The target was a bacterial AMP-binding enzyme C-terminal domain-containing protein, possibly represented here by a single domain. Its binding site consisted of an exposed β-strand and the helices and loops beside it.

Target sequence: MYSVEVEQVLYGYPSVLEAAVIGVPHEVWGEMVAAVIVPKPGQTIDLEELQAFCRQSLAGYKIPRKLFLVDQIPRNASGKVLKYKLREELIEQPQVK

Starting minibinder, 85 residues: SPHPGRVSLRVNAPGNILLHSPDGNTVSRFRFANREIFEYGLRELRALVRRIYRIRSPRERRRLFSEAGKEIQAEVKRLNAEAAQ

Folding the sequences together gives this model.
Amino acid sequence: MYSVEVEQVLYGYPSVLEAAVIGVPHEVWGEMVAAVIVPKPGQTIDLEELQAFCRQSLAGYKIPRKLFLVDQIPRNASGKVLKYKLREELIEQPQVK
Amino acid sequence: SPHPGRVSLRVNAPGNILLHSPDGNTVSRFRFANREIFEYGLRELRALVRRIYRIRSPRERRRLFSEAGKEIQAEVKRLNAEAAQ
Repeated sequence: MYSVEVEQVLYGYPSVLEAAVIGVPHEVWGEMVAAVIVPKPGQTIDLEELQAFCRQSLAGYKIPRKLFLVDQIPRNASGKVLKYKLREELIEQPQVK
Repeated sequence: SPHPGRVSLRVNAPGNILLHSPDGNTVSRFRFANREIFEYGLRELRALVRRIYRIRSPRERRRLFSEAGKEIQAEVKRLNAEAAQ
């Protein structure tokens, strides 16, 4: 499990207010690392720039390939990120052909 | 899709819009406190998509997506906060 490692790196990026890491399905890669980020007020984040930052300390397969920019990350009363809600709200269901 | 650098909007849950970047790798989630703010957000995001499609450069498309998306998010956040008072 490397989500905590990636989250710690993301919190080092200047524009990040809050971050969480989830896995998302991908047609080619099976599953890929996704960063869910609340930017600091008045700021945003470019994925390519974030990836360049992450390459300084993370192996390639840990580098987020998808970025979700959100206004909040759901947490329980103890402050734990509710990743199941993030997956439910952000991940699209596969379409039946 | 047949278009390189596709930008799209999806309504993933009631009161949410997902704006997908041209390469599909960045998604901005917009939450709306009520129907009026949702209709405002949908109008603004549709207009942003049209603006982005006029741009040929993938880098400039990503930049506009990021900057204009940020501006719309700030206004939606302001409107949501006002509605909660």

All structures and binding effects described here were computed, and none was measured.

The target strand ran from K66 to Q72, with the acidic E88, E89 and E92 nearby. The binder's third strand paired with it through backbone hydrogen bonds to target L67 and L69. Each round made a mutation in the template, meaning the best binder so far.

## Round 1: P14Q

P14Q gave a predicted gain and became the template. The proline, in a binder loop, had made no steady target contact, whereas glutamine lay against target E89. Its longer, polar side chain may have suited this acidic surface, although binder H20 lost a hydrogen bond to target E92.

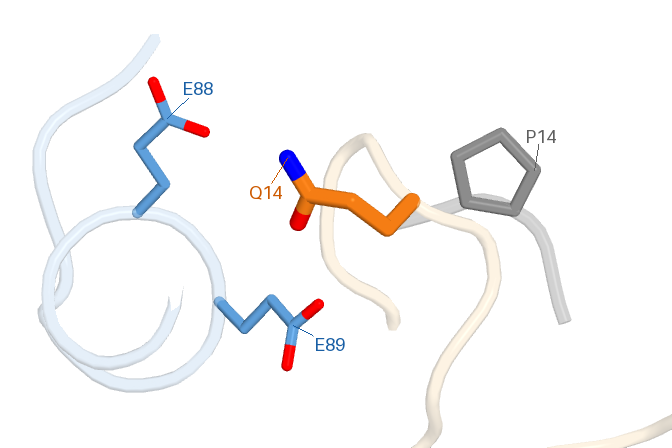
P14Q near target E88 and E89, with the old side chain gray, the new one orange and target residues blue. Only one of the repeated predictions is pictured each time, with dashes for its possible hydrogen bonds; some don't hold up in repeat predictions, and the text doesn't count them.

## Round 2: G24Y

G24Y caused a large predicted loss and was discarded. The loop glycine had only grazed target K66, but with tyrosine the binder could not be placed reliably. The loop may have needed glycine's small size or its unusual backbone angles.

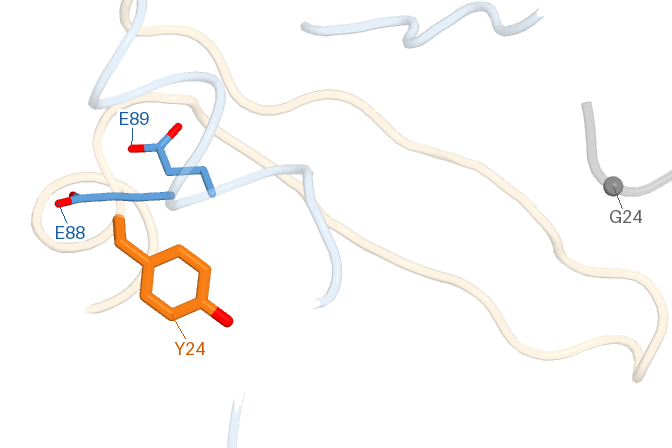
G24Y laid onto the template's pose, with target E88 and E89.

## Round 3: R10L

R10L was predicted to be harmless, and the template stayed as it was. In the binder's first strand, arginine had formed a salt bridge with target E92. Leucine rested against target Q93 and Q95 instead, suggesting that the charge pair was dispensable.

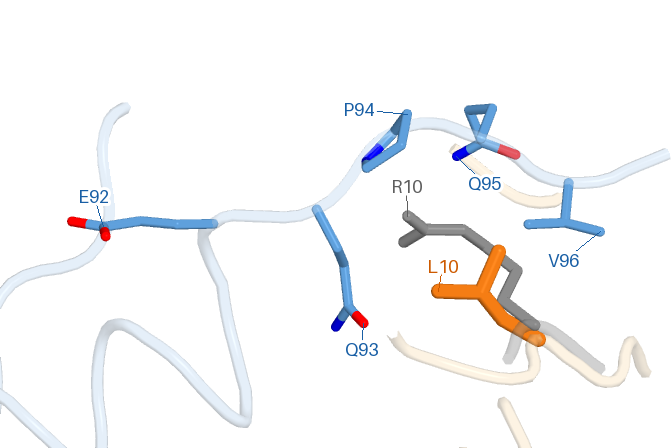
R10L beside target E92, Q93 and Q95.

## Round 4: R29V

The R29V variant was expected to be a stronger binder and became the template. Valine kept this third-strand position's backbone pairing with target L69 and its packing against V70 and L90, but gave up salt bridges to D71 and E89 and a hydrogen bond to Q72.

Binder R31 took over the bonds to target E89 and the Q72 backbone, and binder N16 gained a hydrogen bond to E89, while binder Q14 and R31 lost some packing. The benefit may have come from valine's preference for strands, the rearranged polar contacts, or both.

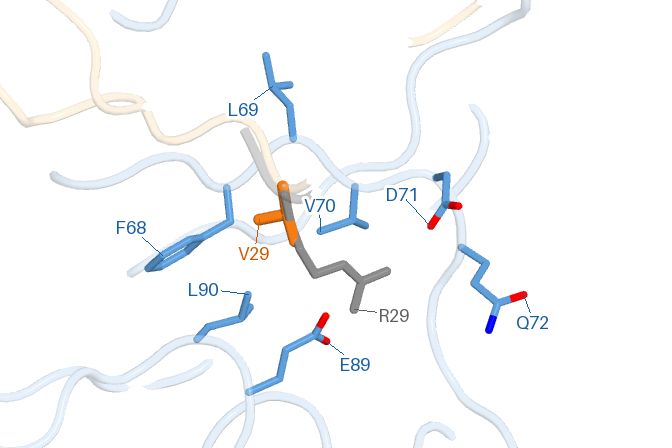
R29V among target L69, V70, D71, E89 and L90.

## Round 5: R31T

R31T was predicted to be harmful and was dropped. The loop arginine had formed salt bridges with target D71 and E89 and reached the Q72 backbone; the short, neutral threonine only hydrogen-bonded to D71. Binder R10 also lost its salt bridge, and binder N16 its hydrogen bond.

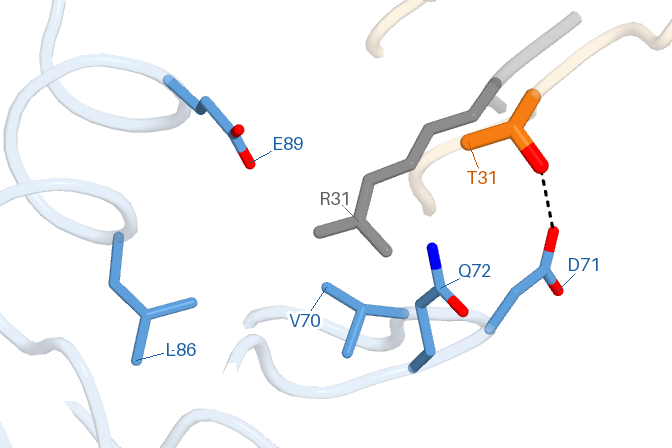
R31T with target D71, Q72 and E89.

## Round 6: R10A

R10A left predicted binding about the same and was not adopted. Alanine lost the salt bridge to target E92 and made no steady contact in its place, further evidence that this pairing contributed little.

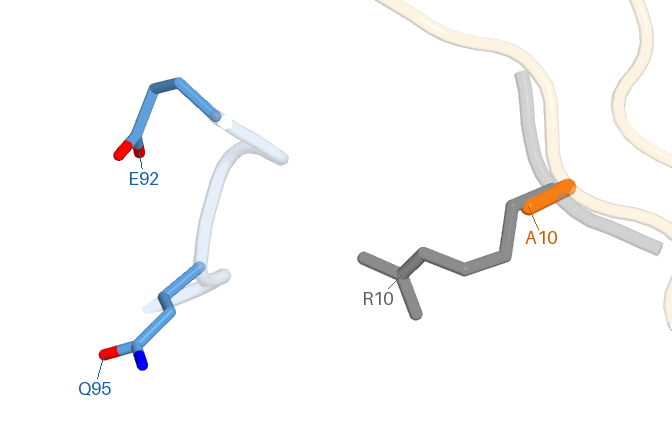
R10A near target E92 and Q95.

## Round 7: R31K

R31K brought a predicted loss, so arginine stayed. Lysine retained the salt bridge to target E89 but not the bonds to D71 and Q72. Binder Q14 regained contact with target E89, while binder N16 lost its bond there. Charge alone seemed insufficient, perhaps because arginine's broad guanidinium group can engage several partners at once.

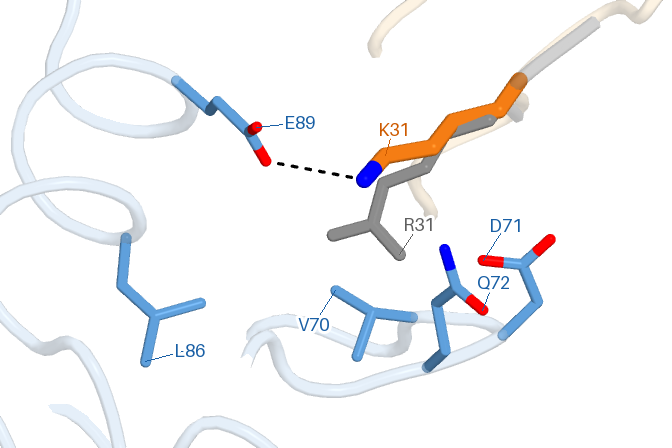
R31K with target D71, Q72 and E89.

## Round 8: S28I

S28I was predicted to be helpful and was carried forward. Serine, in the third strand, had scarcely reached target L69, whereas isoleucine packed against it. Binder T26 lost its contact with that leucine, and binder Q73 gained a hydrogen bond to its backbone. A branched, hydrophobic side chain probably covered L69 better while favoring the strand conformation.

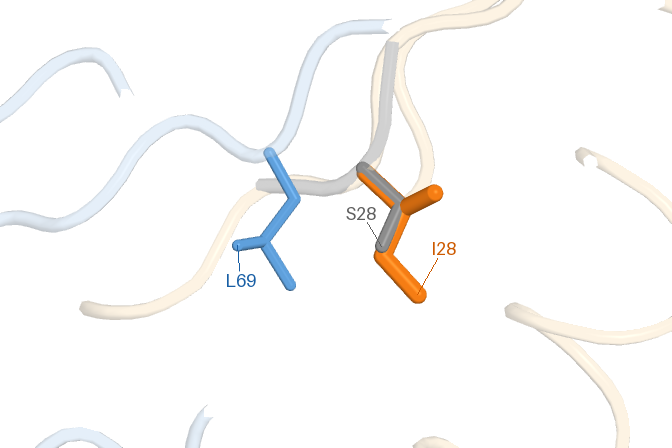
S28I beside target L69.

## Round 9: N25D

N25D made no appreciable predicted difference and was not kept. Aspartate preserved this loop position's backbone pairing with target L67, and binder G24 gained a backbone hydrogen bond to target K66. A negative charge seemed tolerable in a side chain of similar shape.

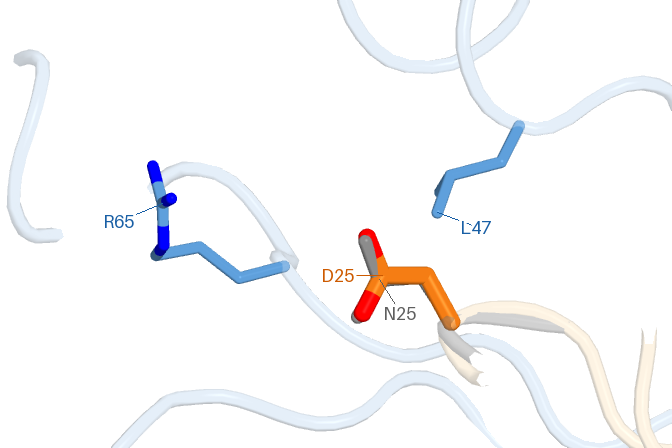
N25D near target L47 and R65.

## Round 10: N25V

With N25V, the design was expected to be a weaker binder and was set aside. Valine kept the backbone bond to target L67 and added packing against L47, so the contacts did not explain the loss. Asparagine and aspartate readily adopt turn conformations that valine resists, which may have mattered here.

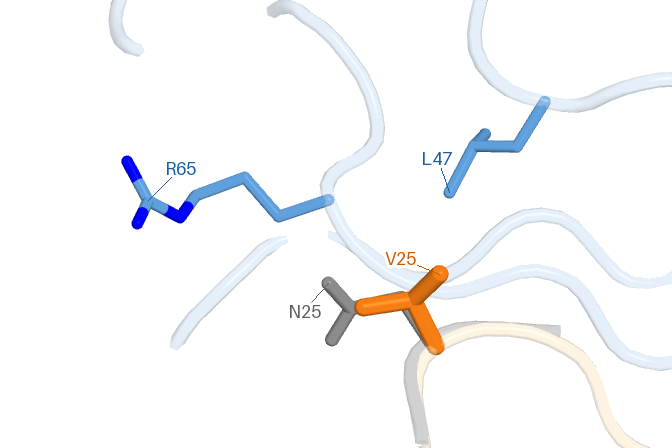
N25V near target L47 and R65.

## Round 11: V29F

V29F was predicted to be neutral, and valine remained. Phenylalanine kept the contacts with target L69, V70 and L90 and also reached E89. Binder N16 lost its hydrogen bond to target E89, while binder K77 gained one to the target's D71 backbone. The ring apparently fitted without adding net benefit.

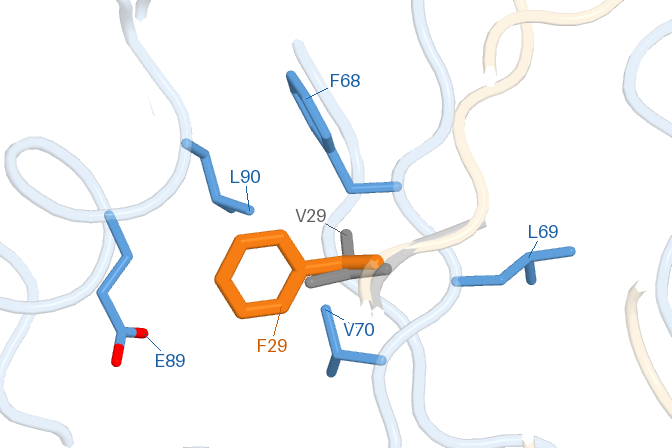
V29F among target L69, V70, E89 and L90.

## Round 12: L18V

A predicted loss followed L18V, leaving the template unchanged. Leucine, in the second strand, had only brushed target L90, and valine made no steady contact. So small an interface change hardly explained the result; leucine may also have supported the binder's own fold.

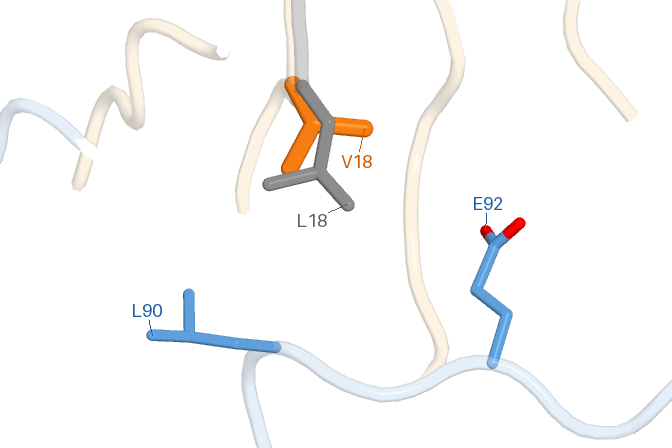
L18V near target L90 and E92.

## Round 13: T26V

T26V was predicted to be harmless but was not retained. Packing at this third-strand position shifted from target L67 to L47. Valine resembles threonine in shape but lacks its hydroxyl, which therefore seemed unnecessary.

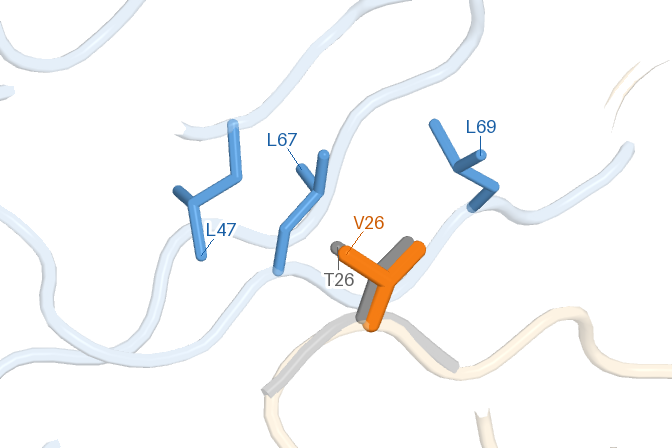
T26V with target L47, L67 and L69.

## Round 14: Q14K

Predicted binding held steady with Q14K, and glutamine stayed. In this template, glutamine only skimmed target E88 and E89, and lysine made similarly faint contact with E88. The added positive charge formed no salt bridge despite the nearby acids.

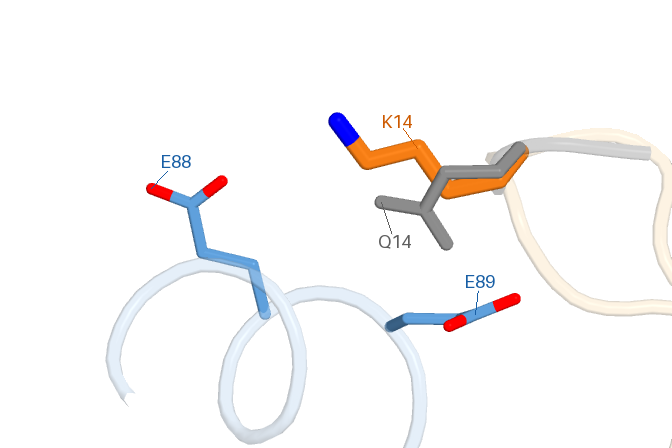
Q14K beside target E88 and E89.

## Round 15: T26G

T26G was predicted to be very harmful and was rejected. Threonine's packing against target L67 almost vanished, although binder G24 gained a backbone hydrogen bond to target K66. Since valine had been tolerated, the likely causes were lost bulk and glycine's tendency to destabilize strands.

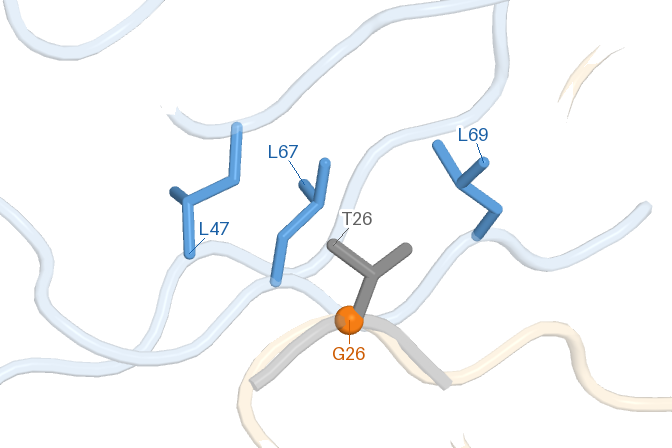
T26G with target L47, L67 and L69.

## Round 16: V27I

V27I yielded neither a predicted gain nor a loss and was left out. Isoleucine maintained the strand's backbone bonds to target L67 and L69 and its packing against F68, while also reaching K66. Valine apparently already supplied the contact that mattered.

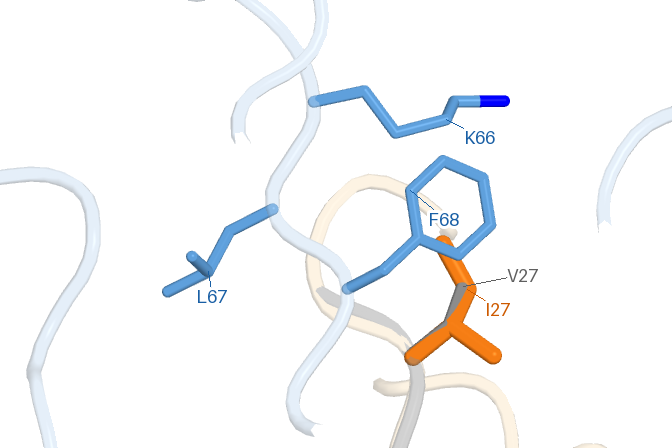
V27I beside target K66, L67 and F68.

## Round 17: Q14H

The Q14H variant was expected to bind about as well as the template and did not replace it. Histidine exchanged glutamine's glancing contacts for a hydrogen bond to the backbone of target E88. Such a bond may add little where water competes for the same groups.

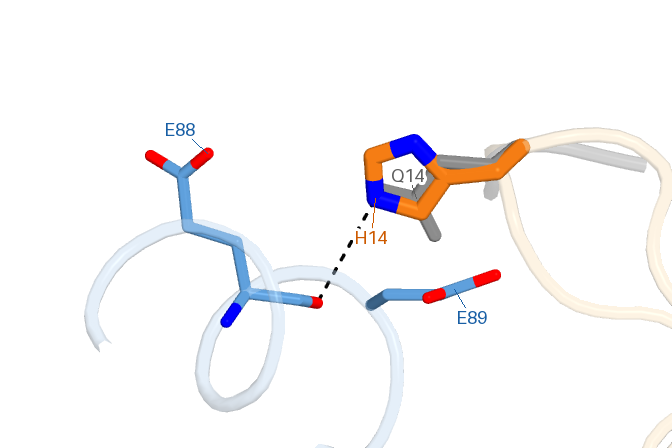
Q14H beside target E88 and E89.

## The overall design

The best design was P14Q+S28I+R29V, with a confidently modelled interface and a large predicted gain over the start.

Final sequence: SPHPGRVSLRVNAQGNILLHSPDGNTVIVFRFANREIFEYGLRELRALVRRIYRIRSPRERRRLFSEAGKEIQAEVKRLNAEAAQ

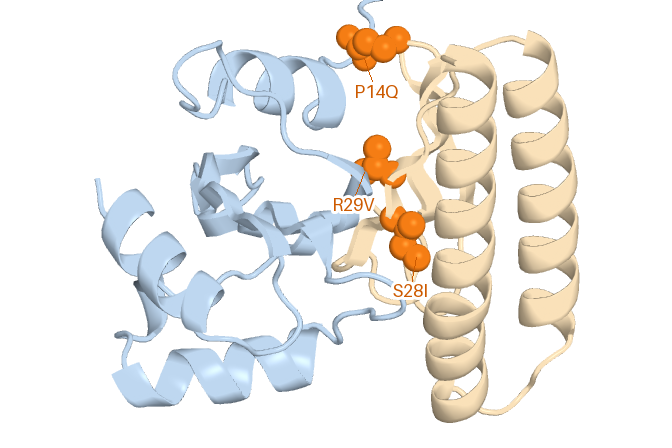
The final complex, with the target pale blue, the binder pale orange and the side chains changed by P14Q+S28I+R29V as orange spheres.

Against this target, the predictions favored backbone pairing of binder positions 25, 27 and 29 with target L67 and L69, supported by strand-forming, mostly hydrophobic side chains. These were threonine or valine at 26, valine or isoleucine at 27 against target F68, isoleucine at 28 against target L69, and valine or phenylalanine at 29 against target V70 and L90.

Around that strand, they favored arginine at binder position 31 to link target D71, Q72 and E89, leucine at binder position 18, and glutamine, lysine or histidine over proline at 14. Binder position 10 was permissive. The changes to avoid, by these predictions, were a bulky residue in place of binder G24, valine instead of asparagine or aspartate at 25, glycine at 26, and shorter side chains at 18 or 31.